# Fitting Two Helices to a Proline-Rich, Aromatic Surface

The target is an FHA domain-containing protein from unclassified Cyanobacteriota. Its binding site poses a mixed chemical problem. Prolines (P9, P41, P92, P107) and large aromatic residues (Y39, W113, Y114) offer nonpolar surface, while two arginines, R30 and R89, bring positive charge. Between them, loop backbone offers hydrogen bonds to a side chain that can reach it. A binder must cover the greasy parts without stranding charge on them.

Target sequence: MITVTLLHPTQPVTVQTWSFDTKLTIAIGRATENDVVIYSPVVSRHHVEIQFTQTYWNLVNLGTNGTYIDGKLIQEISVTDGLIVRLARTGPRIQIYLDRPVETTPPLTLADWYNPPFGEGVTVSFEQ

The binder is a 93-residue minibinder made of helices. Helix 1 lies along the target's Y39–V42 loop, and helix 2 runs from the W113 region to R89.

Starting binder sequence: SEELLQELVDMAKEAVDILQEMKELGKSAQQIQIAYFMSEHELKELKKEIVAELKELGDEEAEEEAKELYKALVTYLREKGEKIIKEVEEANQ

Computed backbone of the complex, before any changes:
Amino acid sequence: MITVTLLHPTQPVTVQTWSFDTKLTIAIGRATENDVVIYSPVVSRHHVEIQFTQTYWNLVNLGTNGTYIDGKLIQEISVTDGLIVRLARTGPRIQIYLDRPVETTPPLTLADWYNPPFGEGVTVSFEQ
Amino acid sequence: SEELLQELVDMAKEAVDILQEMKELGKSAQQIQIAYFMSEHELKELKKEIVAELKELGDEEAEEEAKELYKALVTYLREKGEKIIKEVEEANQ
Repeated sequence: MITVTLLHPTQPVTVQTWSFDTKLTIAIGRATENDVVIYSPVVSRHHVEIQFTQTYWNLVNLGTNGTYIDGKLIQEISVTDGLIVRLARTGPRIQIYLDRPVETTPPLTLADWYNPPFGEGVTVSFEQ
Repeated sequence: SEELLQELVDMAKEAVDILQEMKELGKSAQQIQIAYFMSEHELKELKKEIVAELKELGDEEAEEEAKELYKALVTYLREKGEKIIKEVEEANQ
């Protein structure tokens, strides 16, 4: 079981969640044929692929704008529970959860987008 | 410098195309609104990168042009996005 969440660009809240029980390959990108479709101009039509390799999940970058962890470009990485990656240097972030239930929340409303609900002891941190 | 300014234009146009595609796929006004805000944030971040690169190159004229172009493109994205969202809301009766 693997769960992919799309994160809010400036707040520690989830925008959208996708869960997969039986799929062994999860395609992520802007094109509608992906398993996870992210509507962003900087996300490639086929940006990343998460593949089960018998014993672990592997994330592979396919996007021309790259995939980043903590600002560092990666091509391929083993997925750990809670892994966060950024699609393109300035693009959206996704968080990946492994083999645990992630509560599906309703999509954010417009009001929530501007004023996200407080989560797990959220402290607002702003980058300059 | 011309290529950097064109990146801003291309991104704003691509963002509008994405919102229009979402409408054609029957996405909700809320989903389109979220994509709009995500695109707006990403356009702002791209503008910051382009301005920084133009400063490093010492191209002050292009730097100012990028800032003015960004303002126009934000307006373009907002006007097109709001129109698309309004059309979706009206279609839902």

Nothing here was measured at the bench: the structures and the effects of every change are computed predictions. In each trial, the changes are made to the parent, the best design so far.

## Trial 1: M22R

The change puts arginine at position 22 of helix 1. It brings a large predicted loss, so the starting design remains the parent. In the parent, M22 lays its flexible, nonpolar side chain against the target's Y39. With R22 the model settles on no reliable placement, so the new contacts can't be read. A likely reason is that a charged group poorly replaces a nonpolar one beside this ring.

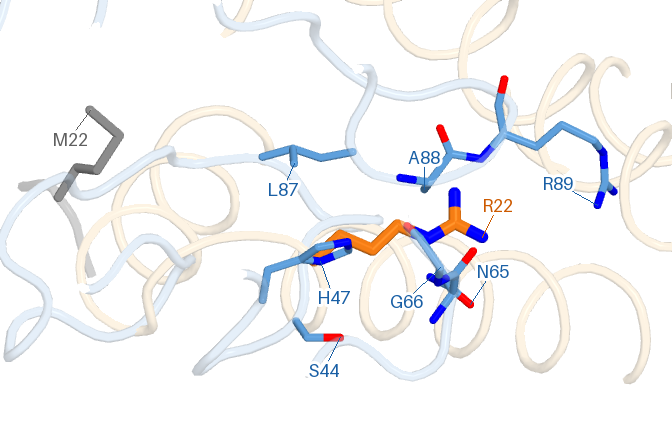
M22R, with the variant laid onto the earlier design's pose, near the target's N65, L87 and R89 (old side chain gray, new one orange, target residues blue). In every panel, a dashed line is a polar contact in that particular model; a bond that most other predictions lack is treated as absent in the text.

## Trial 2: Q33M

In helix 2, glutamine 33 becomes methionine. This is a predicted gain, and the Q33M design becomes the parent. Both side chains rest on the target's L110, but methionine does so without a polar amide, which probably suits a leucine better. The binder also shifts slightly: M38 reaches the target's P9 and E42 reaches V42, while S39 leaves P41 and E49 leaves T90.

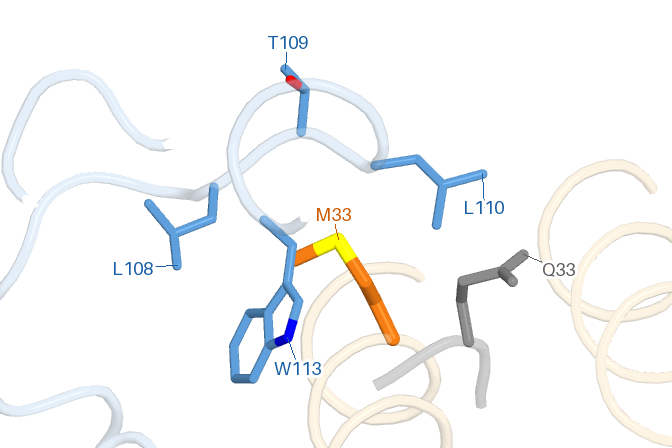
Q33M beside the target's L108, T109, L110 and W113.

## Trial 3: E14Q, K27R, A35E, E40A

Four changes arrive together, in helix 1 (E14Q), the loop after it (K27R) and helix 2 (A35E, E40A). The set suffers a large predicted loss and the parent stays. E14 had paired its negative charge with the target's R30; neutral Q14 keeps only its contact with P41. The other three changes add contacts: R27 hydrogen-bonds to Y39, E35 lies against Y39, and A40 meets F118. Losing the salt bridge may contribute, but the trial can't separate the four effects.

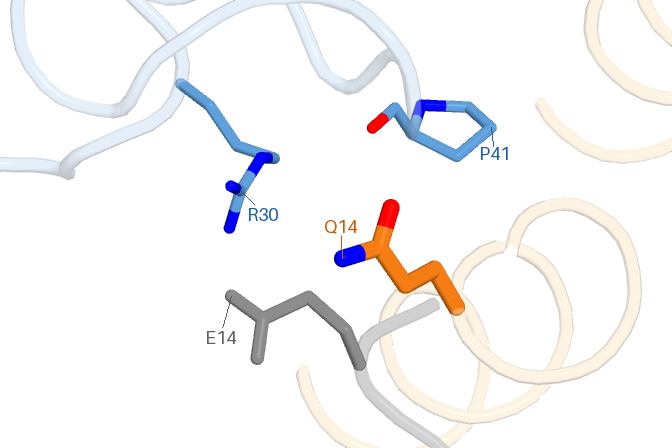
E14Q beside the target's R30 and P41.

## Trial 4: M33F

Position 33 changes again, from methionine to phenylalanine. The prediction is essentially level with the parent, which is kept. F33 gives up L110 and instead touches the target's W113, F118 and V124, while the neighbouring F37 picks up H8 and P9. One nonpolar surface is traded for another, which may be why the balance hardly moves.

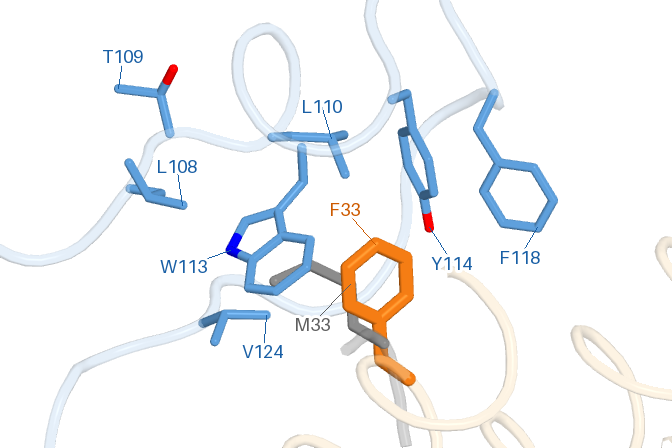
M33F among the target's L110, W113, F118 and V124.

## Trial 5: A15D

Alanine 15, in helix 1, becomes aspartate. The single change causes a large predicted loss, and the parent is unchanged. A15 only grazes the target's P41, whereas D15 presses on it more fully. More contact doesn't help here, probably because the contact sets a negative charge against a nonpolar proline. The binder also shifts, and I18 loses its hold on R30.

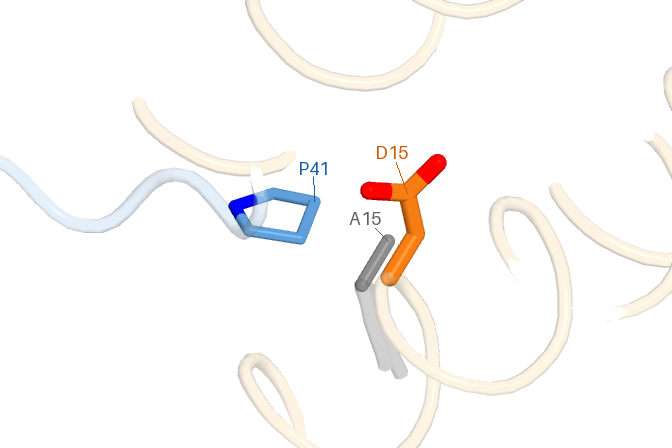
A15D beside the target's P41.

## Trial 6: M38V, E42S

Two helix 2 residues change: methionine 38 to valine and glutamate 42 to serine. Together they give a predicted gain, and this design is the new parent. V38 exchanges the target's L6 and P9 for P92. E42 had hydrogen-bonded to S40; S42 instead uses its small hydroxyl side chain to hydrogen-bond to the backbone of T90. K27 gains a hydrogen bond to Y39, though E14 loses its salt bridge with R30. A shorter, uncharged side chain may suit the T90 loop, but the pair can't be credited separately.

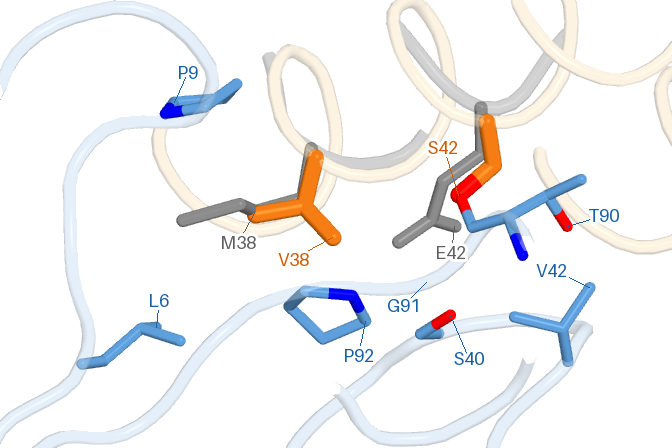
M38V and E42S near the target's P9, S40, T90 and P92.

## Trial 7: I18V, Q30K, F37Y, L46R

This set trims I18 in helix 1 to valine and alters three helix 2 positions: Q30K, F37Y and L46R. It takes a large predicted loss, leaving the parent in place. V18 no longer touches S40. K30 loses the side-chain hydrogen bond that Q30 made to the backbone of L108, and Y37 gains one to the backbone of W113 but leaves Y114. R46 sits near the target's R89, where like charges should repel. That is one plausible cost among several.

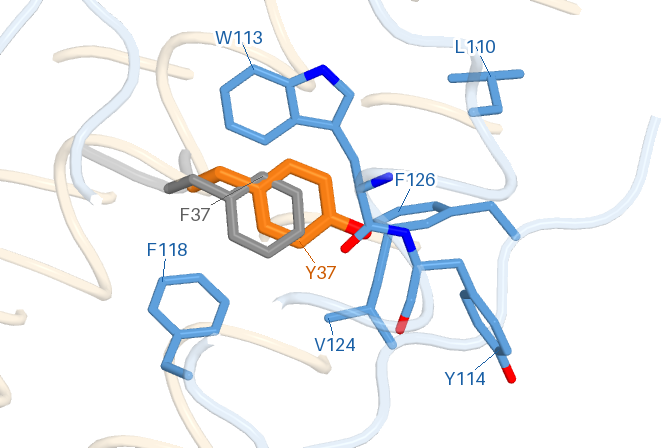
F37Y among the target's L110, W113, Y114 and F126.

## Trial 8: A15F, S42T, L46Q, E49Q

Helix 1 receives a phenylalanine at position 15, and helix 2 takes S42T, L46Q and E49Q. The outcome is a large predicted loss; the parent stands. F15 presses on the target's P41, while M11 comes away from it, which may mean that the bulky ring crowds its neighbour. T42 keeps the hydrogen bond to the backbone of T90, and Q46 still only skims that residue. Q49 touches R89 and T90 but no longer carries a negative charge. The contacts don't show which change matters most.

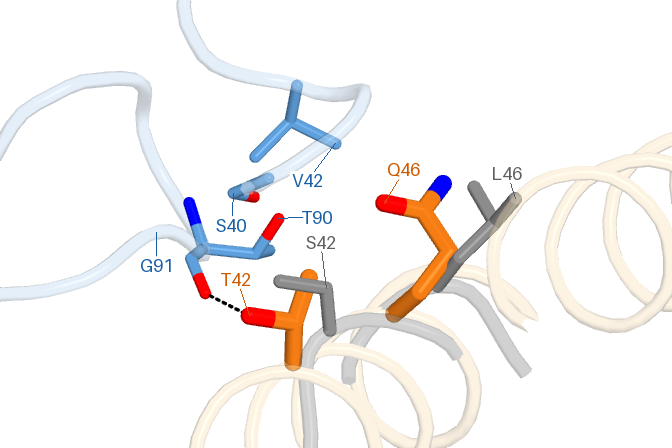
S42T and L46Q near the target's S40, V42, T90 and G91.

## Trial 9: A35S, E49D

Both changes are in helix 2: alanine 35 to serine, and glutamate 49 to the shorter aspartate. Another large predicted loss follows, and the parent is retained. The binder shifts. S35 finds no lasting contact, and D49 leaves the target's R89 for V42 and N65. I34 also loses V15, and S42 no longer rests on T90. An acid moved away from an arginine gives up a favourable charge pairing, which may be part of the cost.

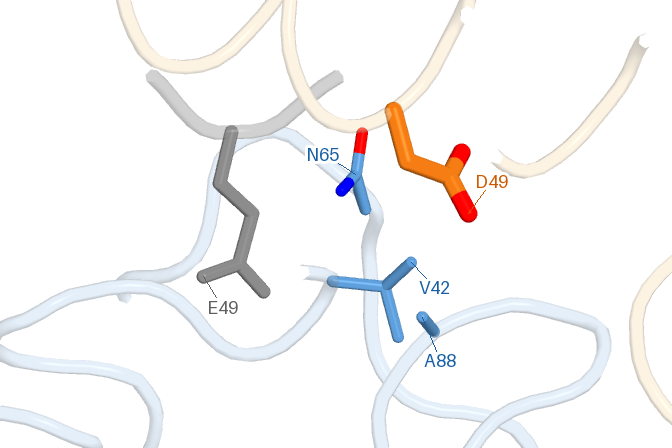
E49D near the target's V42, N65 and A88, with the old binder laid onto the new pose.

## Trial 10: E14D

Glutamate 14 in helix 1 is shortened to aspartate, alone. The prediction barely moves, so the parent holds its place. In this parent, E14 no longer pairs with the target's R30 and only brushes P41; D14 does the same. With the charge kept and little contact at stake, a small effect is unsurprising, even though M11 loses P41 and I34 loses V15 as the binder shifts.

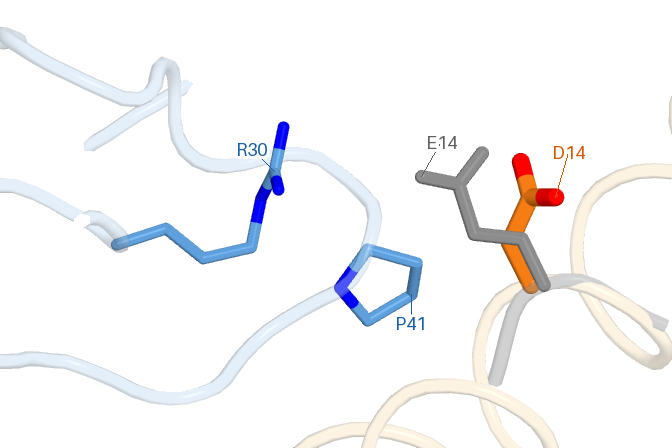
E14D beside the target's R30 and P41.

## Trial 11: K27W, I34L, Y36F, E45N

The loop takes a tryptophan at position 27, and helix 2 takes I34L, Y36F and E45N. The combination shows a large predicted loss and the parent remains. K27 and Y36 hydrogen-bond to the target's Y39 and Y114, I34 fills in against V15, Q16 and F126, and E45 rests on T90. No trustworthy placement emerges for the variant. Y36F certainly removes a hydroxyl, but its share of the loss is unknown.

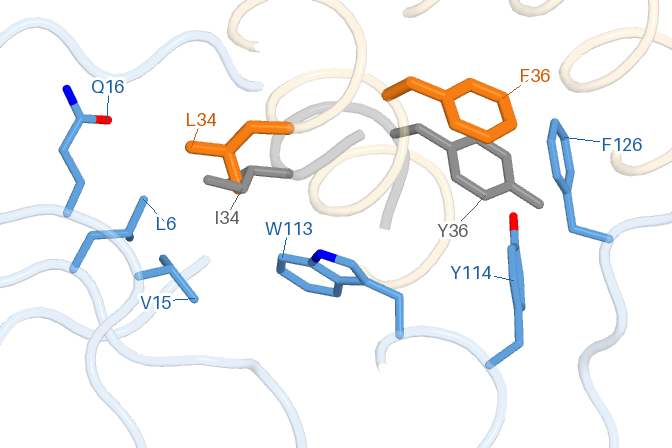
I34L and Y36F among the target's V15, Q16, Y114 and F126.

## Trial 12: M22F, Q30R, S39Y, R78M

The changes span all three helices: M22F in helix 1, Q30R and S39Y in helix 2, and R78M in helix 3. They bring a large predicted loss, and the parent goes on unchanged. M22 covers Y39, Q30 touches P107 and hydrogen-bonds to the backbone of L108, and S39 sits lightly by S40 and P41. R78 is at the edge, near Y114. The variant's binding position is unresolved, so its contacts offer no explanation.

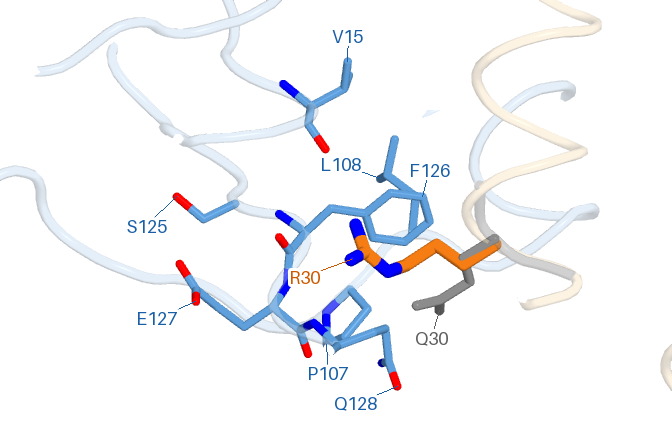
Q30R near the target's P107, L108 and E127, with the variant laid onto the earlier design's pose.

## Trial 13: I18V, S42F, E45R, E49D

I18V is in helix 1; S42F, E45R and E49D are in helix 2. The result is a large predicted loss, with the parent kept. S42F removes the hydroxyl that bonds to the backbone of T90, and E45R reverses a charge close to the target's R89. Either could hurt, but the model gives no dependable pose to test the idea.

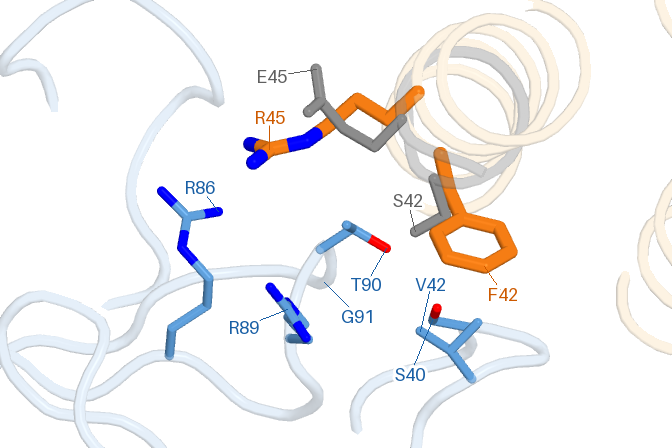
S42F and E45R near the target's V42, R86, R89 and T90.

## Trial 14: A35V

Alanine 35 in helix 2 becomes valine, with nothing else altered. This one substitution produces a large predicted loss, and the parent survives it. V35 makes fuller contact with the target's Y39 than A35 did. Meanwhile K27 swaps its hydrogen bond to Y39 for simple packing. The added bulk may disturb that polar contact, though this seems a modest explanation for so large an effect.

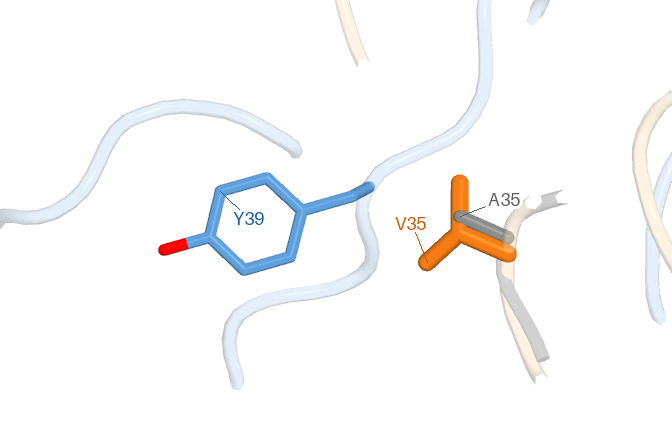
A35V beside the target's Y39.

## Trial 15: E14D, A35S, E40Q, E49D

E14D in helix 1 joins A35S, E40Q and E49D in helix 2. The four give a predicted gain and become the new parent. S35 now hydrogen-bonds through its side chain to the backbone of the target's Y39, and D49 forms a salt bridge with R89, where E49 had only been in contact. D14 still just brushes P41, and Q40 touches nothing consistently. A35S and E49D fared badly as a pair in trial 9, where neither contact formed. Why they form here is not clear from the contacts.

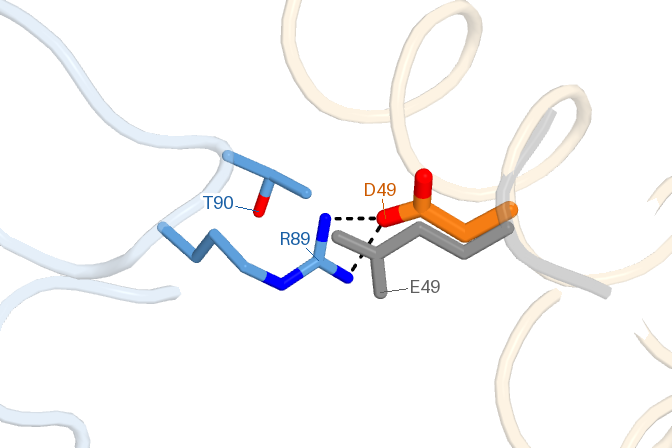
E49D beside the target's R89 and T90.

## Trial 16: F37Y, D49G

Both changes fall in helix 2: phenylalanine 37 to tyrosine and aspartate 49 to glycine. They cause a large predicted loss, and the parent is kept. Y37 still meets W113 but exchanges L110 and Y114 for P9 and F126. G49 has no side chain to reach the target's R89, so the salt bridge disappears. That is a likely contributor, though F37Y may also matter.

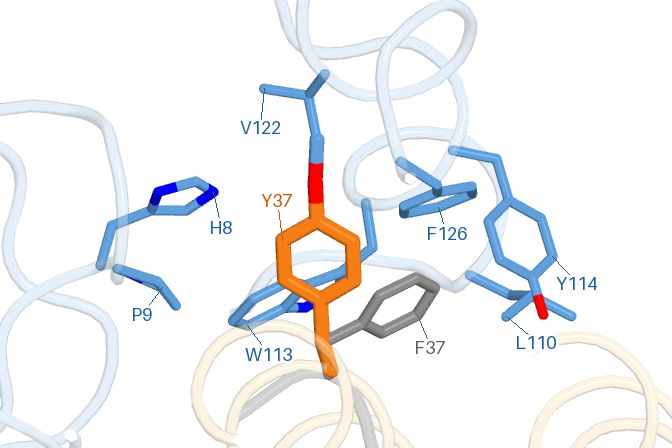
F37Y among the target's P9, L110, W113, Y114 and F126.

## The best design

The overall best is the design from trial 15, with a large predicted gain over the start. It carries Q33M, M38V, E42S, E14D, A35S, E40Q and E49D.

Final binder sequence: SEELLQELVDMAKDAVDILQEMKELGKSAQQIMISYFVSQHSLKELKKDIVAELKELGDEEAEEEAKELYKALVTYLREKGEKIIKEVEEANQ

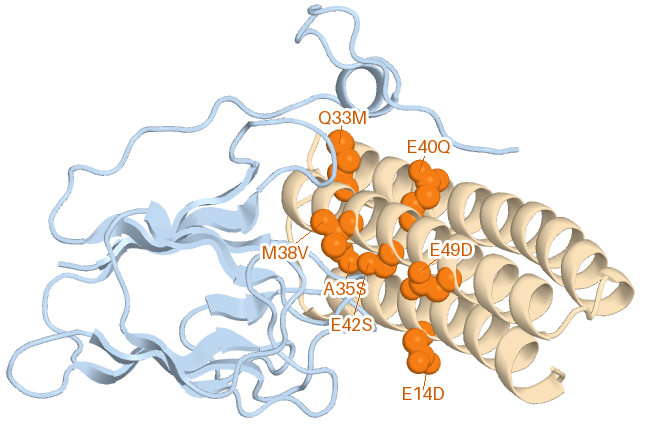
The whole final complex, with the target pale blue, the binder pale orange and the side chains that differ from the start shown as orange spheres.

## What this target wants from a binder

The predictions favor a nonpolar core on helix 2. Position 33 wants a nonpolar side chain over L110 and W113: methionine improves on glutamine, and phenylalanine does about as well. F37 covers L110, W113 and Y114; tyrosine there appears only in losing sets, so the case for phenylalanine is suggestive. I34, against V15, is best left alone for the same reason.

Around the target's Y39 and P41, fit matters more than the amount of contact. M22 should stay nonpolar, since arginine alone is costly. Position 15 favors small, uncharged alanine: aspartate fails alone, and phenylalanine fails in company. Position 35 rejects valine, while serine helps only when its hydrogen bond forms, and its result depends on the accompanying changes. Position 14 tolerates either acid.

At the far end, S42 offers a small hydroxyl to the backbone of T90, and V38 sits on P92; these two were gained together. An acid at position 49 suits R89, with aspartate best when it actually forms the salt bridge. Avoid positive charge near R89, negative charge against P41, and extra bulk at position 35. Above all, don't count contacts as gains in themselves: A15D and A35V both touch the target more, and both are predicted to bind much worse.